Student: The target is a DUF2849 domain-containing protein from Nannocystaceae.

Its sequence is: MSLWMITGSSTDDGAPIYLQADGCWSRRVVDGEVLDDHERRDERLALARSGERQVCDPYPIEVLRGAGGEPRPRSLKQRIRAQGPTVPLVADRPRPGSRLEGPAARSA

The starting antibody Fv, numbered sequentially along each chain, is: VH: EVQLVQSGAEVKKPGESLKISCKGSGYTFTSSMIGWVRQMPGKGLEWMGFIFPSSGFTNYAPSFQGQVTISADKSISTAYLQWSSLKASDTAMYYCARKNKEAVDQTLASWGQGTLVTVSS VL: DIQMTQSPSSLSASVGDRVTITCRASQSVNNYLAWYQQKPGKAPKLLIYAASSLQSGVPSRFSGSGSGTDFTLTISSLQPEDFATYYCQQAYYAPGTFGQGTKVEIK

The predicted pose of the binder on its target:
């Protein structure tokens, strides 16, 4: 079953934003409403495309659930977009093998 | 087998109220947006607005905001278009239509047969 | 509101002709463009959605193309049942807006 989320660009600064269940927008994809029903997706998209709002060019993206249940964009393009332009934790990502990873946790 | 059946033609006088209906069958009524489209005599199609029946979320084109009311009764699978005080300029054909489920946009796939509303003194 | 302009307003054609109708949006609507056919006294019928996707049950002689602001509906070989008025609709922004229509008449 495909899962969806509504995204767009902030009218303030063009940054990626994600529609939350309460109708507000968040800059974090993990806060976005995950939509598993085409009818709900269409309604949320119509809401995002109607009236005055904080968003420019809203559109749906497909998402997956990560191991912890967090939503993640399916496409690489959208995953990179969600990380943002601020100094990411990239220095933390390319760390050499972590000493905190026990042998039982590694499956390569 | 999706069908939208609209109420019959109406002949009204200016100032009267009117509520026309659009009953859906052959699908889960709350599963799709219902749009309303006006066609004035000899003219093209005009988007009026829509409703999502499950939540009641509605939207109106600017020229129709405050001029009509769109509503739905999901217990009887019916959408409504309503005027509190008709004008002669409301004379037109009114269509309801169901959103195309194959699209992520506001495309209208299944259309009712139309309700002709004539307003004359 | 997004304004949709169709060309031509009307045209005359013979059975078998290739017919082309254009639609221009006042700003980009990406590929969220639909085409409808309407015969007198009848409700509109969806032909094309998403600029080029053929609706189920529509003959393959109908095709759509374009993106952004410029779109085209093509009827590759006009049939007697194709004489009608055709409308484009941008289906992206609220309110969805229709072109003024193009009447295709028998020559």
């Amino acid at each position: 079953m495909s899962l969806w989320m509504i995204t767009g660009s902030s009218t303030d600064d063009g940054a990626p934003i994600y529609l939350q269940a309460d109708g507000c927008w968040s800059r974090r994809v993990v806060d976005g409403e995950v939509l598993d029903d085409h009818e709900r997706r269409d309604e949320r998209l119509a809401l995002a495309r109607s009236g005055e709002r904080q968003v420019c060019d809203p559109y749906p993206i497909e998402v997956l659930r990560g191991a912890g249940g967090e939503p993640r964009p399916r496409s690489l393009k959208q995953r990179i977009r969600a990380q943002g332009p601020t100094v990411p934790l990239v220095a933390d990502r390319p760390r050499p093998g972590s000493r905190l990873e026990g042998p039982a946790a590694r499956s390569a | 087998e999706v069908q939208l059946v609209q109420s019959g033609a109406e002949v009204k006088k200016p100032g009267e109220s009117l509520k026309i209906s659009c009953k859906g069958s052959g699908y889960t009524f709350t599963s799709s947006m219902i749009g309303w489209v006006r066609q004035m005599p000899g003219k093209g199609l005009e988007w009026m607005g829509f409703i999502f029946p499950s939540s009641g979320f509605t939207n109106y084109a600017p020229s129709f905001q405050g001029q009509v009311t769109i509503s739905a009764d999901k217990s009887i699978s019916t959408a409504y278009l309503q005027w509190s005080s008709l004008k002669a300029s409301d004379t037109a054909m009114y269509y309801c239509a169901r959103k195309n489920k194959e699209a992520v946009d506001q495309t209208l796939a299944s259309w009712g047969q139309g309700t002709l509303v004539t307003v004359s003194s | 509101d997004i304004q949709m302009t169709q060309s031509p307003s009307s045209l005359s054609a013979s059975v078998g002709d290739r017919v082309t109708i254009t639609c221009r949006a006042s700003q980009s609507v990406n590929n969220y463009l639909a085409w409808y056919q309407q015969k007198p006294g009848k409700a509109p019928k969806l032909l094309i959605y998403a600029a080029s996707s053929l609706q189920s049950g529509v003959p393959s002689r109908f095709s759509g193309s374009g993106s952004g602001t410029d779109f085209t509906l093509t009827i590759s070989s006009l049939q007697p049942e194709d004489f009608a008025t055709y409308y484009c609709q941008q289906a992206y922004y609220a309110p969805g807006t229709f072109g003024q229509g193009t009447k295709v008449e028998i020559k």

Tutor: The structures and binding effects here are computed rather than measured, so they may be mistaken.

Student: The first step is heavy-chain S54Y, in CDR-H2, where the serine only grazes target E43. What happens?

Tutor: It is predicted to impair binding. The variant has no reliable placement on the target, so its contacts can't be read. A bulky ring may not fit beside this target helix. The starting design remains the running best.

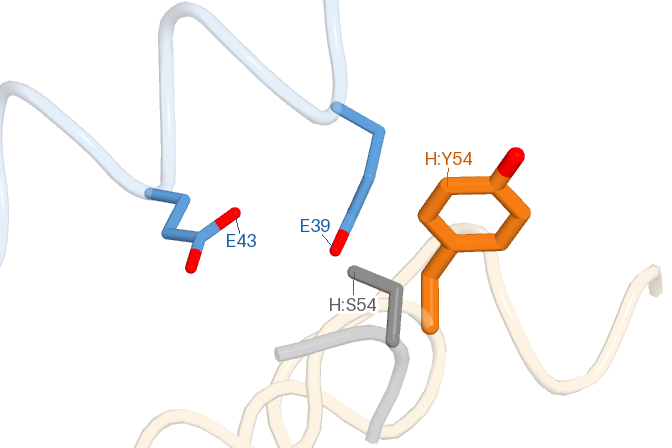
Heavy-chain S54Y near target E39 and E43, with the old side chain gray, the new one orange and target residues blue. Only one of the repeated predictions is pictured each time, with dashes for its possible hydrogen bonds; the text counts only contacts that most of the models share.

Student: What about heavy-chain V104F, in CDR-H3? The valine lies loosely against target R41, D42, L45, R49 and P60.

Tutor: This one ranks far better and becomes the running best. The phenylalanine rests against target W4, R41 and P60, and its backbone hydrogen-bonds to target R49. The ring probably fills a space between helix and strands that valine is too short to fill. Light-chain Y32 also gains a hydrogen bond to target R49, while heavy-chain F50 leaves target A46 and light-chain Y92 loses its bond to the target P58 backbone.

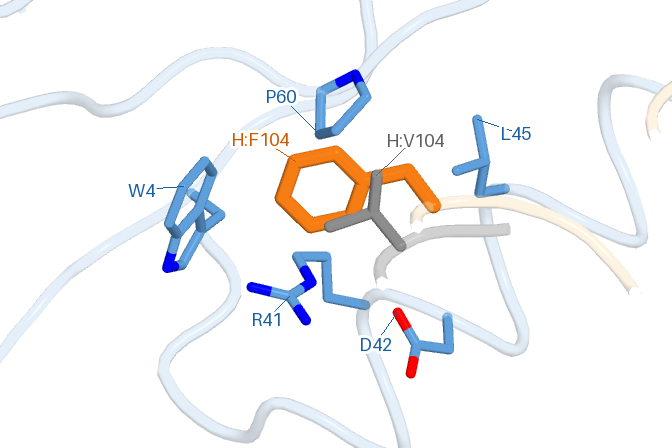
Heavy-chain V104F with target W4, R41, D42, L45 and P60.

Student: Next is heavy-chain T30K, in CDR-H1. The threonine just brushes target E39.

Tutor: Predicted binding is about the same, so T30 stays. Despite their opposite charges, the lysine only brushes target E39 too, with no salt bridge. Heavy-chain S54 picks up a hydrogen bond to that glutamate, to no evident benefit.

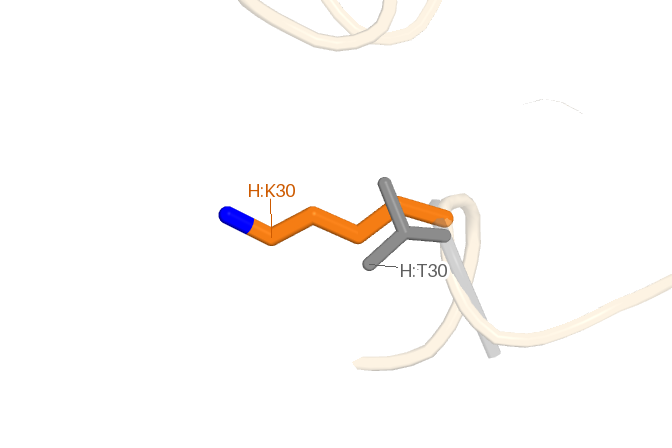
Heavy-chain T30K, with the old binder laid onto the new pose and no target residue close enough to draw.

Student: Now heavy-chain S55F comes together with light-chain Y32L and Y92G. S55 hydrogen-bonds to target E43. Y32, in CDR-L1, hydrogen-bonds to target R49, and Y92, in CDR-L3, leans on that same arginine.

Tutor: By the model, this variant is far less likely to bind, and it is dropped. No trustworthy pose emerges. The new side chains can't make the old hydrogen bonds, and glycine offers the arginine no ring. Any of these losses could matter, and this step can't separate them.

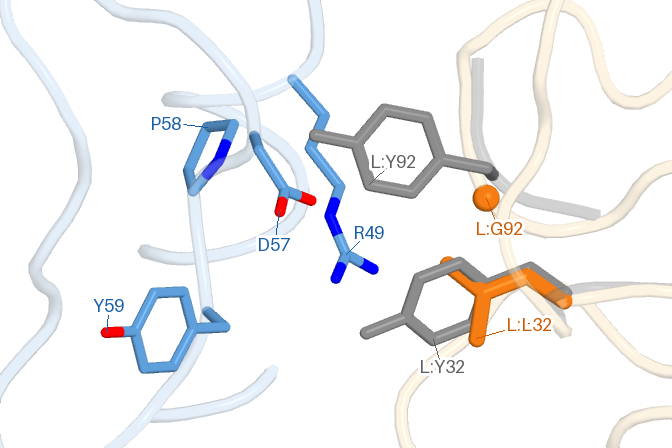
Light-chain Y32L and Y92G, laid onto the earlier design's pose, with target R49, D57, P58 and Y59.

Student: How about heavy-chain T30F, replacing the threonine that skims target E39?

Tutor: It is predicted to be harmless, but no help, and isn't kept. The ring also just skims target E39, and the bond from heavy-chain S54 to that glutamate appears again. Position 30 seems too peripheral for its side chain to matter much.

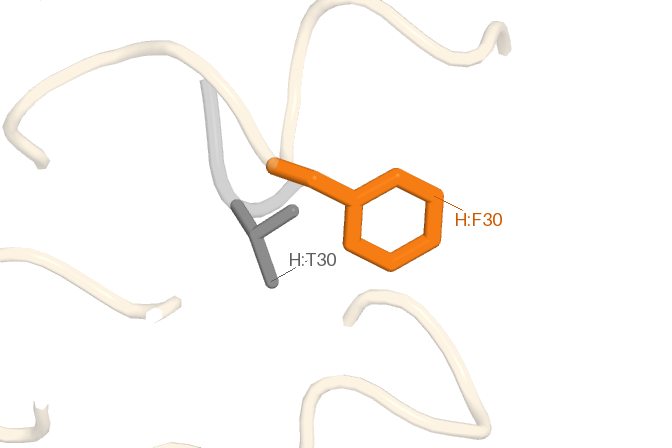
Heavy-chain T30F, with no target residue near enough to show.

Student: Then comes light-chain Y93K, in CDR-L3. This tyrosine has no lasting contact with the target.

Tutor: The variant is expected to be a much stronger binder and is the new running best. The lysine lies against target R49, and the backbone of heavy-chain S54 gains a hydrogen bond to target E39. Lysine and arginine are both positive, so their contact is no charge attraction. Perhaps the flexible chain fits where the ring doesn't, but the contacts don't fully explain so large a gain.

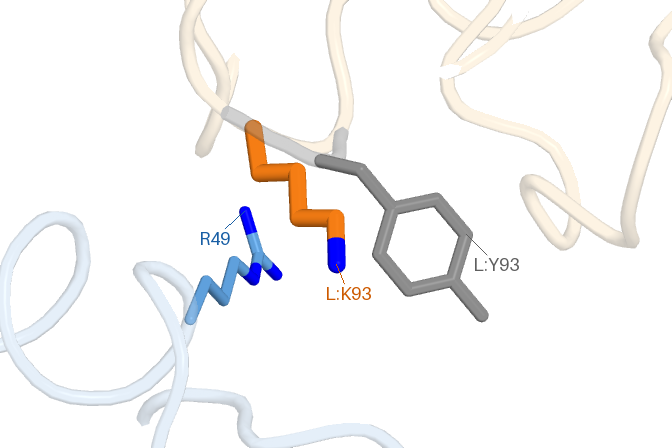
Light-chain Y93K beside target R49.

Student: And heavy-chain T30K on this new background, where the threonine still sits at the fringe of target E39?

Tutor: It ranks about level, and the running best is unchanged. The lysine's contact stays marginal, and heavy-chain S54 again adds a hydrogen bond to target E39. An opposite charge nearby seems worth little unless the groups actually pair.

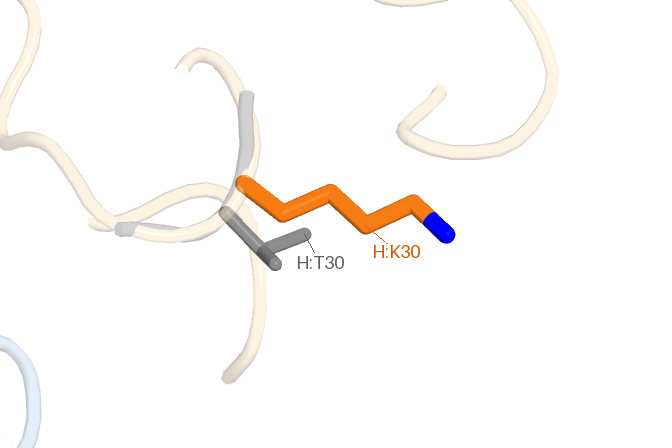
Heavy-chain T30K, with the old binder superimposed on the new pose and no target residue in drawing range.

Student: What does heavy-chain F52Y do? This CDR-H2 phenylalanine lies along the target helix, against E39, D42, E43 and A46.

Tutor: The change is predicted to be harmful, so F52 stays. Tyrosine keeps those contacts and even adds a hydrogen bond to the backbone of target D42, so the contacts don't account for the result. Possibly the hydroxyl costs more to strip of water than its bond repays.

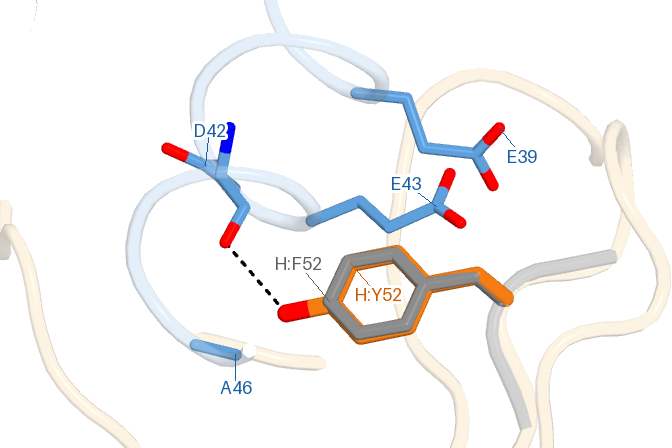
Heavy-chain F52Y with target E39, D42, E43 and A46, the old binder laid onto the new pose.

Student: The next step is light-chain Y92D, replacing the ring that rests on target R49.

Tutor: That ranks far worse and is discarded. The aspartate forms a salt bridge and a backbone hydrogen bond with target R49, but it also sits near the like charge of target D57. The pose moves, light-chain K93 leaves target R49, and heavy-chain S54 loses its backbone bond to target E39. An aromatic face suits arginine's flat, charged end, and the salt bridge apparently can't replace it.

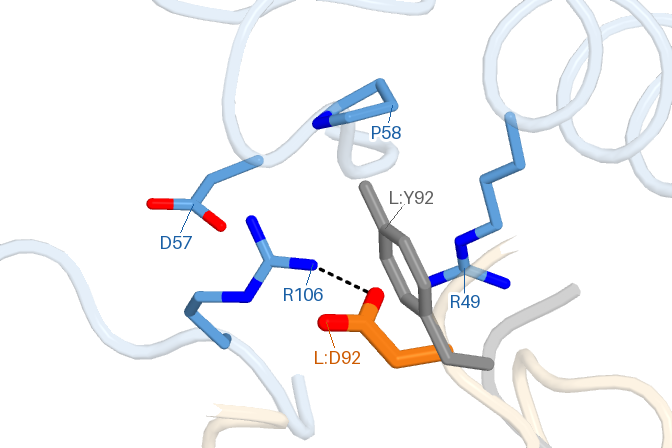
Light-chain Y92D with target R49, D57, P58 and R106.

Student: What about heavy-chain K99N, in CDR-H3? The lysine presses against target D42 and forms a salt bridge with it.

Tutor: Expect a much weaker binder, by the model, so K99 is retained. Asparagine is shorter and neutral, and in the shifted pose it only grazes target L47. Heavy-chain F52 and S54 lose contacts with target E39, and heavy-chain F104 comes off target P60. The salt bridge likely helps hold the whole interface in register.

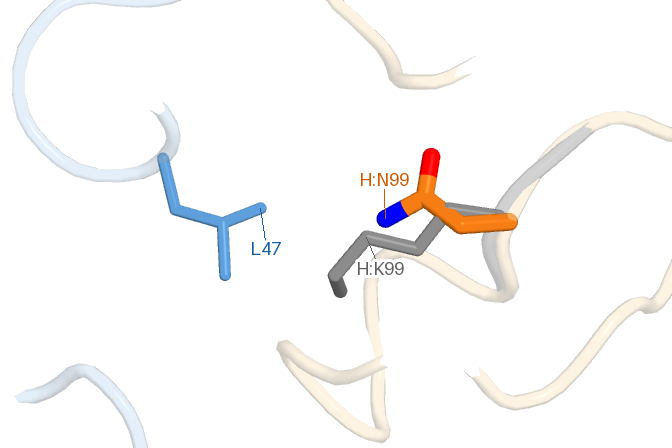
Heavy-chain K99N near target L47, with the old binder laid onto the new pose.

Student: Now light-chain Y92S, at the tyrosine lying against target R49.

Tutor: It is predicted to impair binding severely and isn't carried forward. Serine hardly reaches target R49, the binder shifts, and the same light-chain K93 and heavy-chain S54 contacts vanish as with aspartate. Since serine is uncharged, repulsion from target D57 can't explain both results. The missing ring is the likelier common cause.

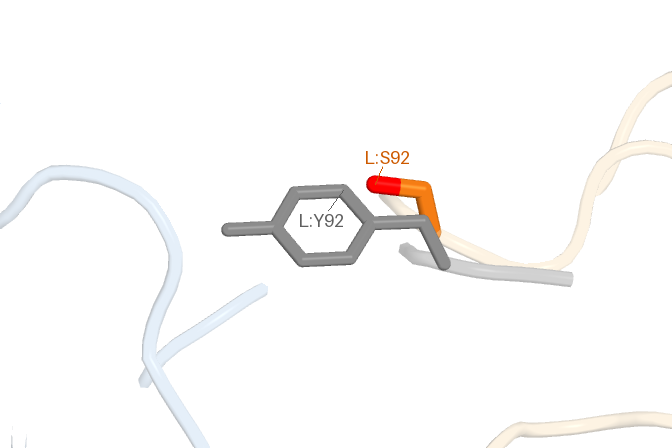
Light-chain Y92S, with the old binder overlaid on the new pose and no target residue close enough to show.

Student: This step combines heavy-chain T30K with Q106L and A109G in CDR-H3. T30 brushes target E39, Q106 brushes target A46, and A109 has no consistent target contact.

Tutor: Together they are predicted to improve binding, and all three enter the running best. None of the new residues touches the target steadily, but heavy-chain S31 and S54 gain hydrogen bonds to target E39. The effect may be indirect, perhaps through loop shape. T30K alone ranks level, which hints at a role for the CDR-H3 changes, but neither is tested alone.

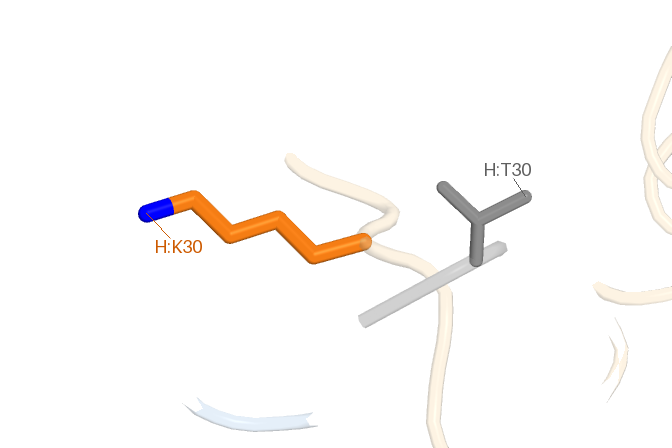
Heavy-chain T30K from the combined step, with the old binder laid onto the new pose and no target residue near enough to draw.

Student: How does heavy-chain S55L fare? That CDR-H2 serine hydrogen-bonds to target E43.

Tutor: The model finds it less likely to bind, so the serine stays. Leucine touches target E39 and E43 but can't hydrogen-bond to their carboxylates. Heavy-chain S31 also loses its bond to target E39, and heavy-chain F52 loses contact with target A46. This acidic patch seems to prefer a small hydroxyl to hydrophobic bulk, which also fits the earlier variant containing S55F.

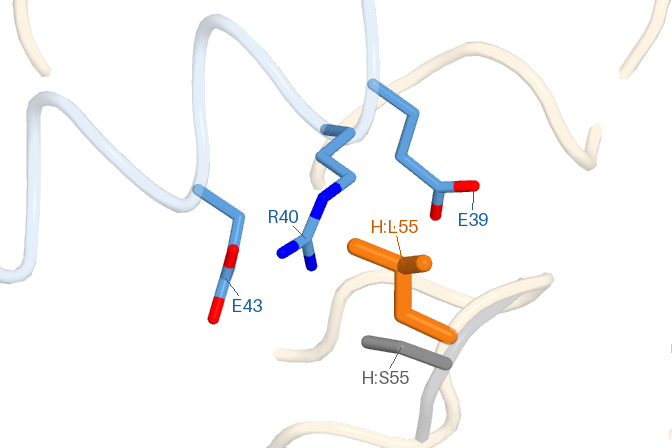
Heavy-chain S55L with target E39, R40 and E43, the old binder laid onto the new pose.

Student: What about heavy-chain F57L, K99G and F104V together? F57, in CDR-H2, covers target E43 and L47. K99 pairs with target D42, though it is near the like charge of target R41. F104 contacts target W4, R41 and P60, with a backbone bond to R49.

Tutor: The combination ranks far worse and is set aside. Leucine keeps the contacts of F57, but glycine makes no steady contact. Valine keeps target P60 and the backbone bond while losing W4 and R41. Heavy-chain S31 also lets go of target E39. The earlier single changes make positions 99 and 104 the likely causes, leaving the effect of F57L unknown.

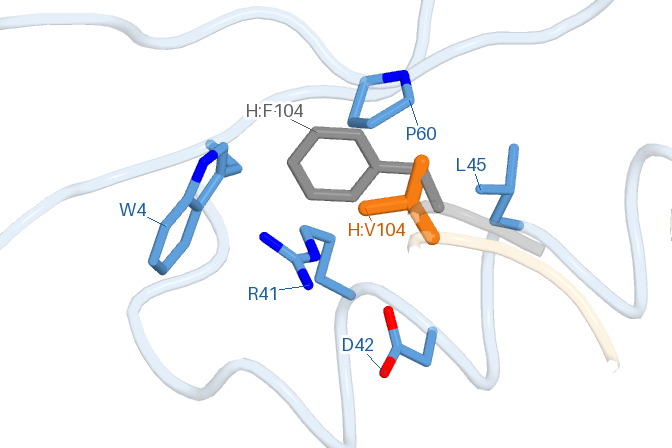
Heavy-chain F104V from the combined step, with target W4, R41, D42, L45 and P60.

Student: And heavy-chain F104Y, at the ring that sits against target W4, R41 and P60?

Tutor: Predicted binding hardly changes, so F104 stays. Tyrosine loses contact with target W4 but keeps R41, P60 and the backbone bond to R49. An aromatic ring seems to be what counts, with the hydroxyl tolerated.

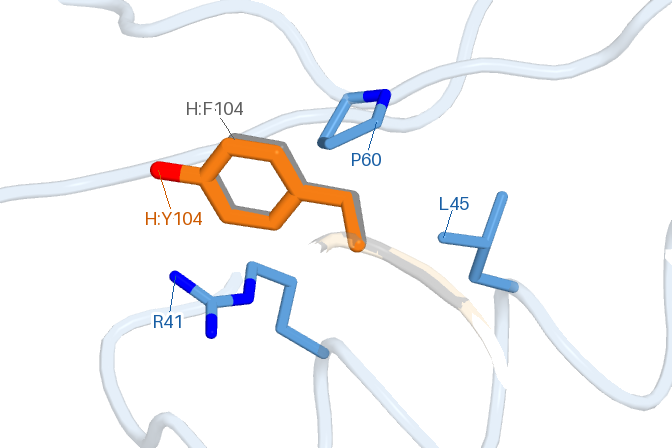
Heavy-chain F104Y with target R41, L45 and P60, the old binder laid onto the new pose.

Student: Which design is best overall?

Tutor: The one carrying heavy-chain T30K, V104F, Q106L and A109G with light-chain Y93K. It ranks far better than the start, and its interface is predicted with confidence.

Its sequence is: VH: EVQLVQSGAEVKKPGESLKISCKGSGYTFKSSMIGWVRQMPGKGLEWMGFIFPSSGFTNYAPSFQGQVTISADKSISTAYLQWSSLKASDTAMYYCARKNKEAFDLTLGSWGQGTLVTVSS VL: DIQMTQSPSSLSASVGDRVTITCRASQSVNNYLAWYQQKPGKAPKLLIYAASSLQSGVPSRFSGSGSGTDFTLTISSLQPEDFATYYCQQAYKAPGTFGQGTKVEIK

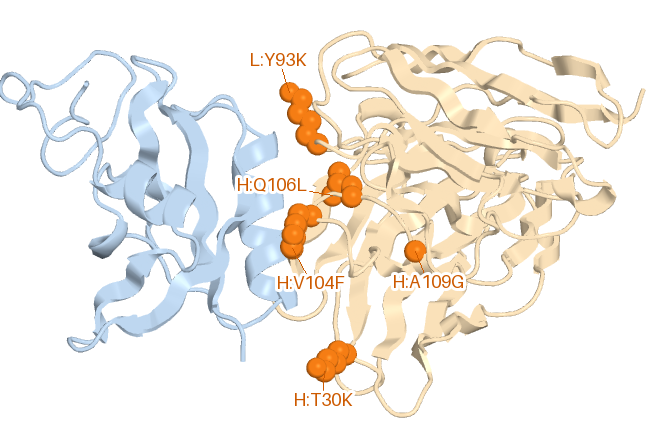
The whole final complex, with the target pale blue, the binder pale orange and side chains that differ from the start as orange spheres.

Student: So what does this target want from a binder?

Tutor: The predictions favor an aromatic ring at heavy-chain 104, against target R41 and P60, and a lysine at heavy-chain 99 to pair with target D42. Around target R49 they favor the ring of light-chain Y92 and a lysine at light-chain 93, with light-chain Y32 supplying a hydrogen bond. Along the target helix, heavy-chain F52 and F57 provide nonpolar cover, while the serines at heavy-chain 31, 54 and 55 hydrogen-bond to target E39 and E43. Heavy-chain 30 tolerates quite different side chains.

They disfavor bulk at heavy-chain 54 or 55, an added hydroxyl at heavy-chain 52, and removing the charge at heavy-chain 99 or the rings at heavy-chain 104 and light-chain 92. A new hydrogen bond or salt bridge is not enough by itself, particularly when it replaces a well-seated ring.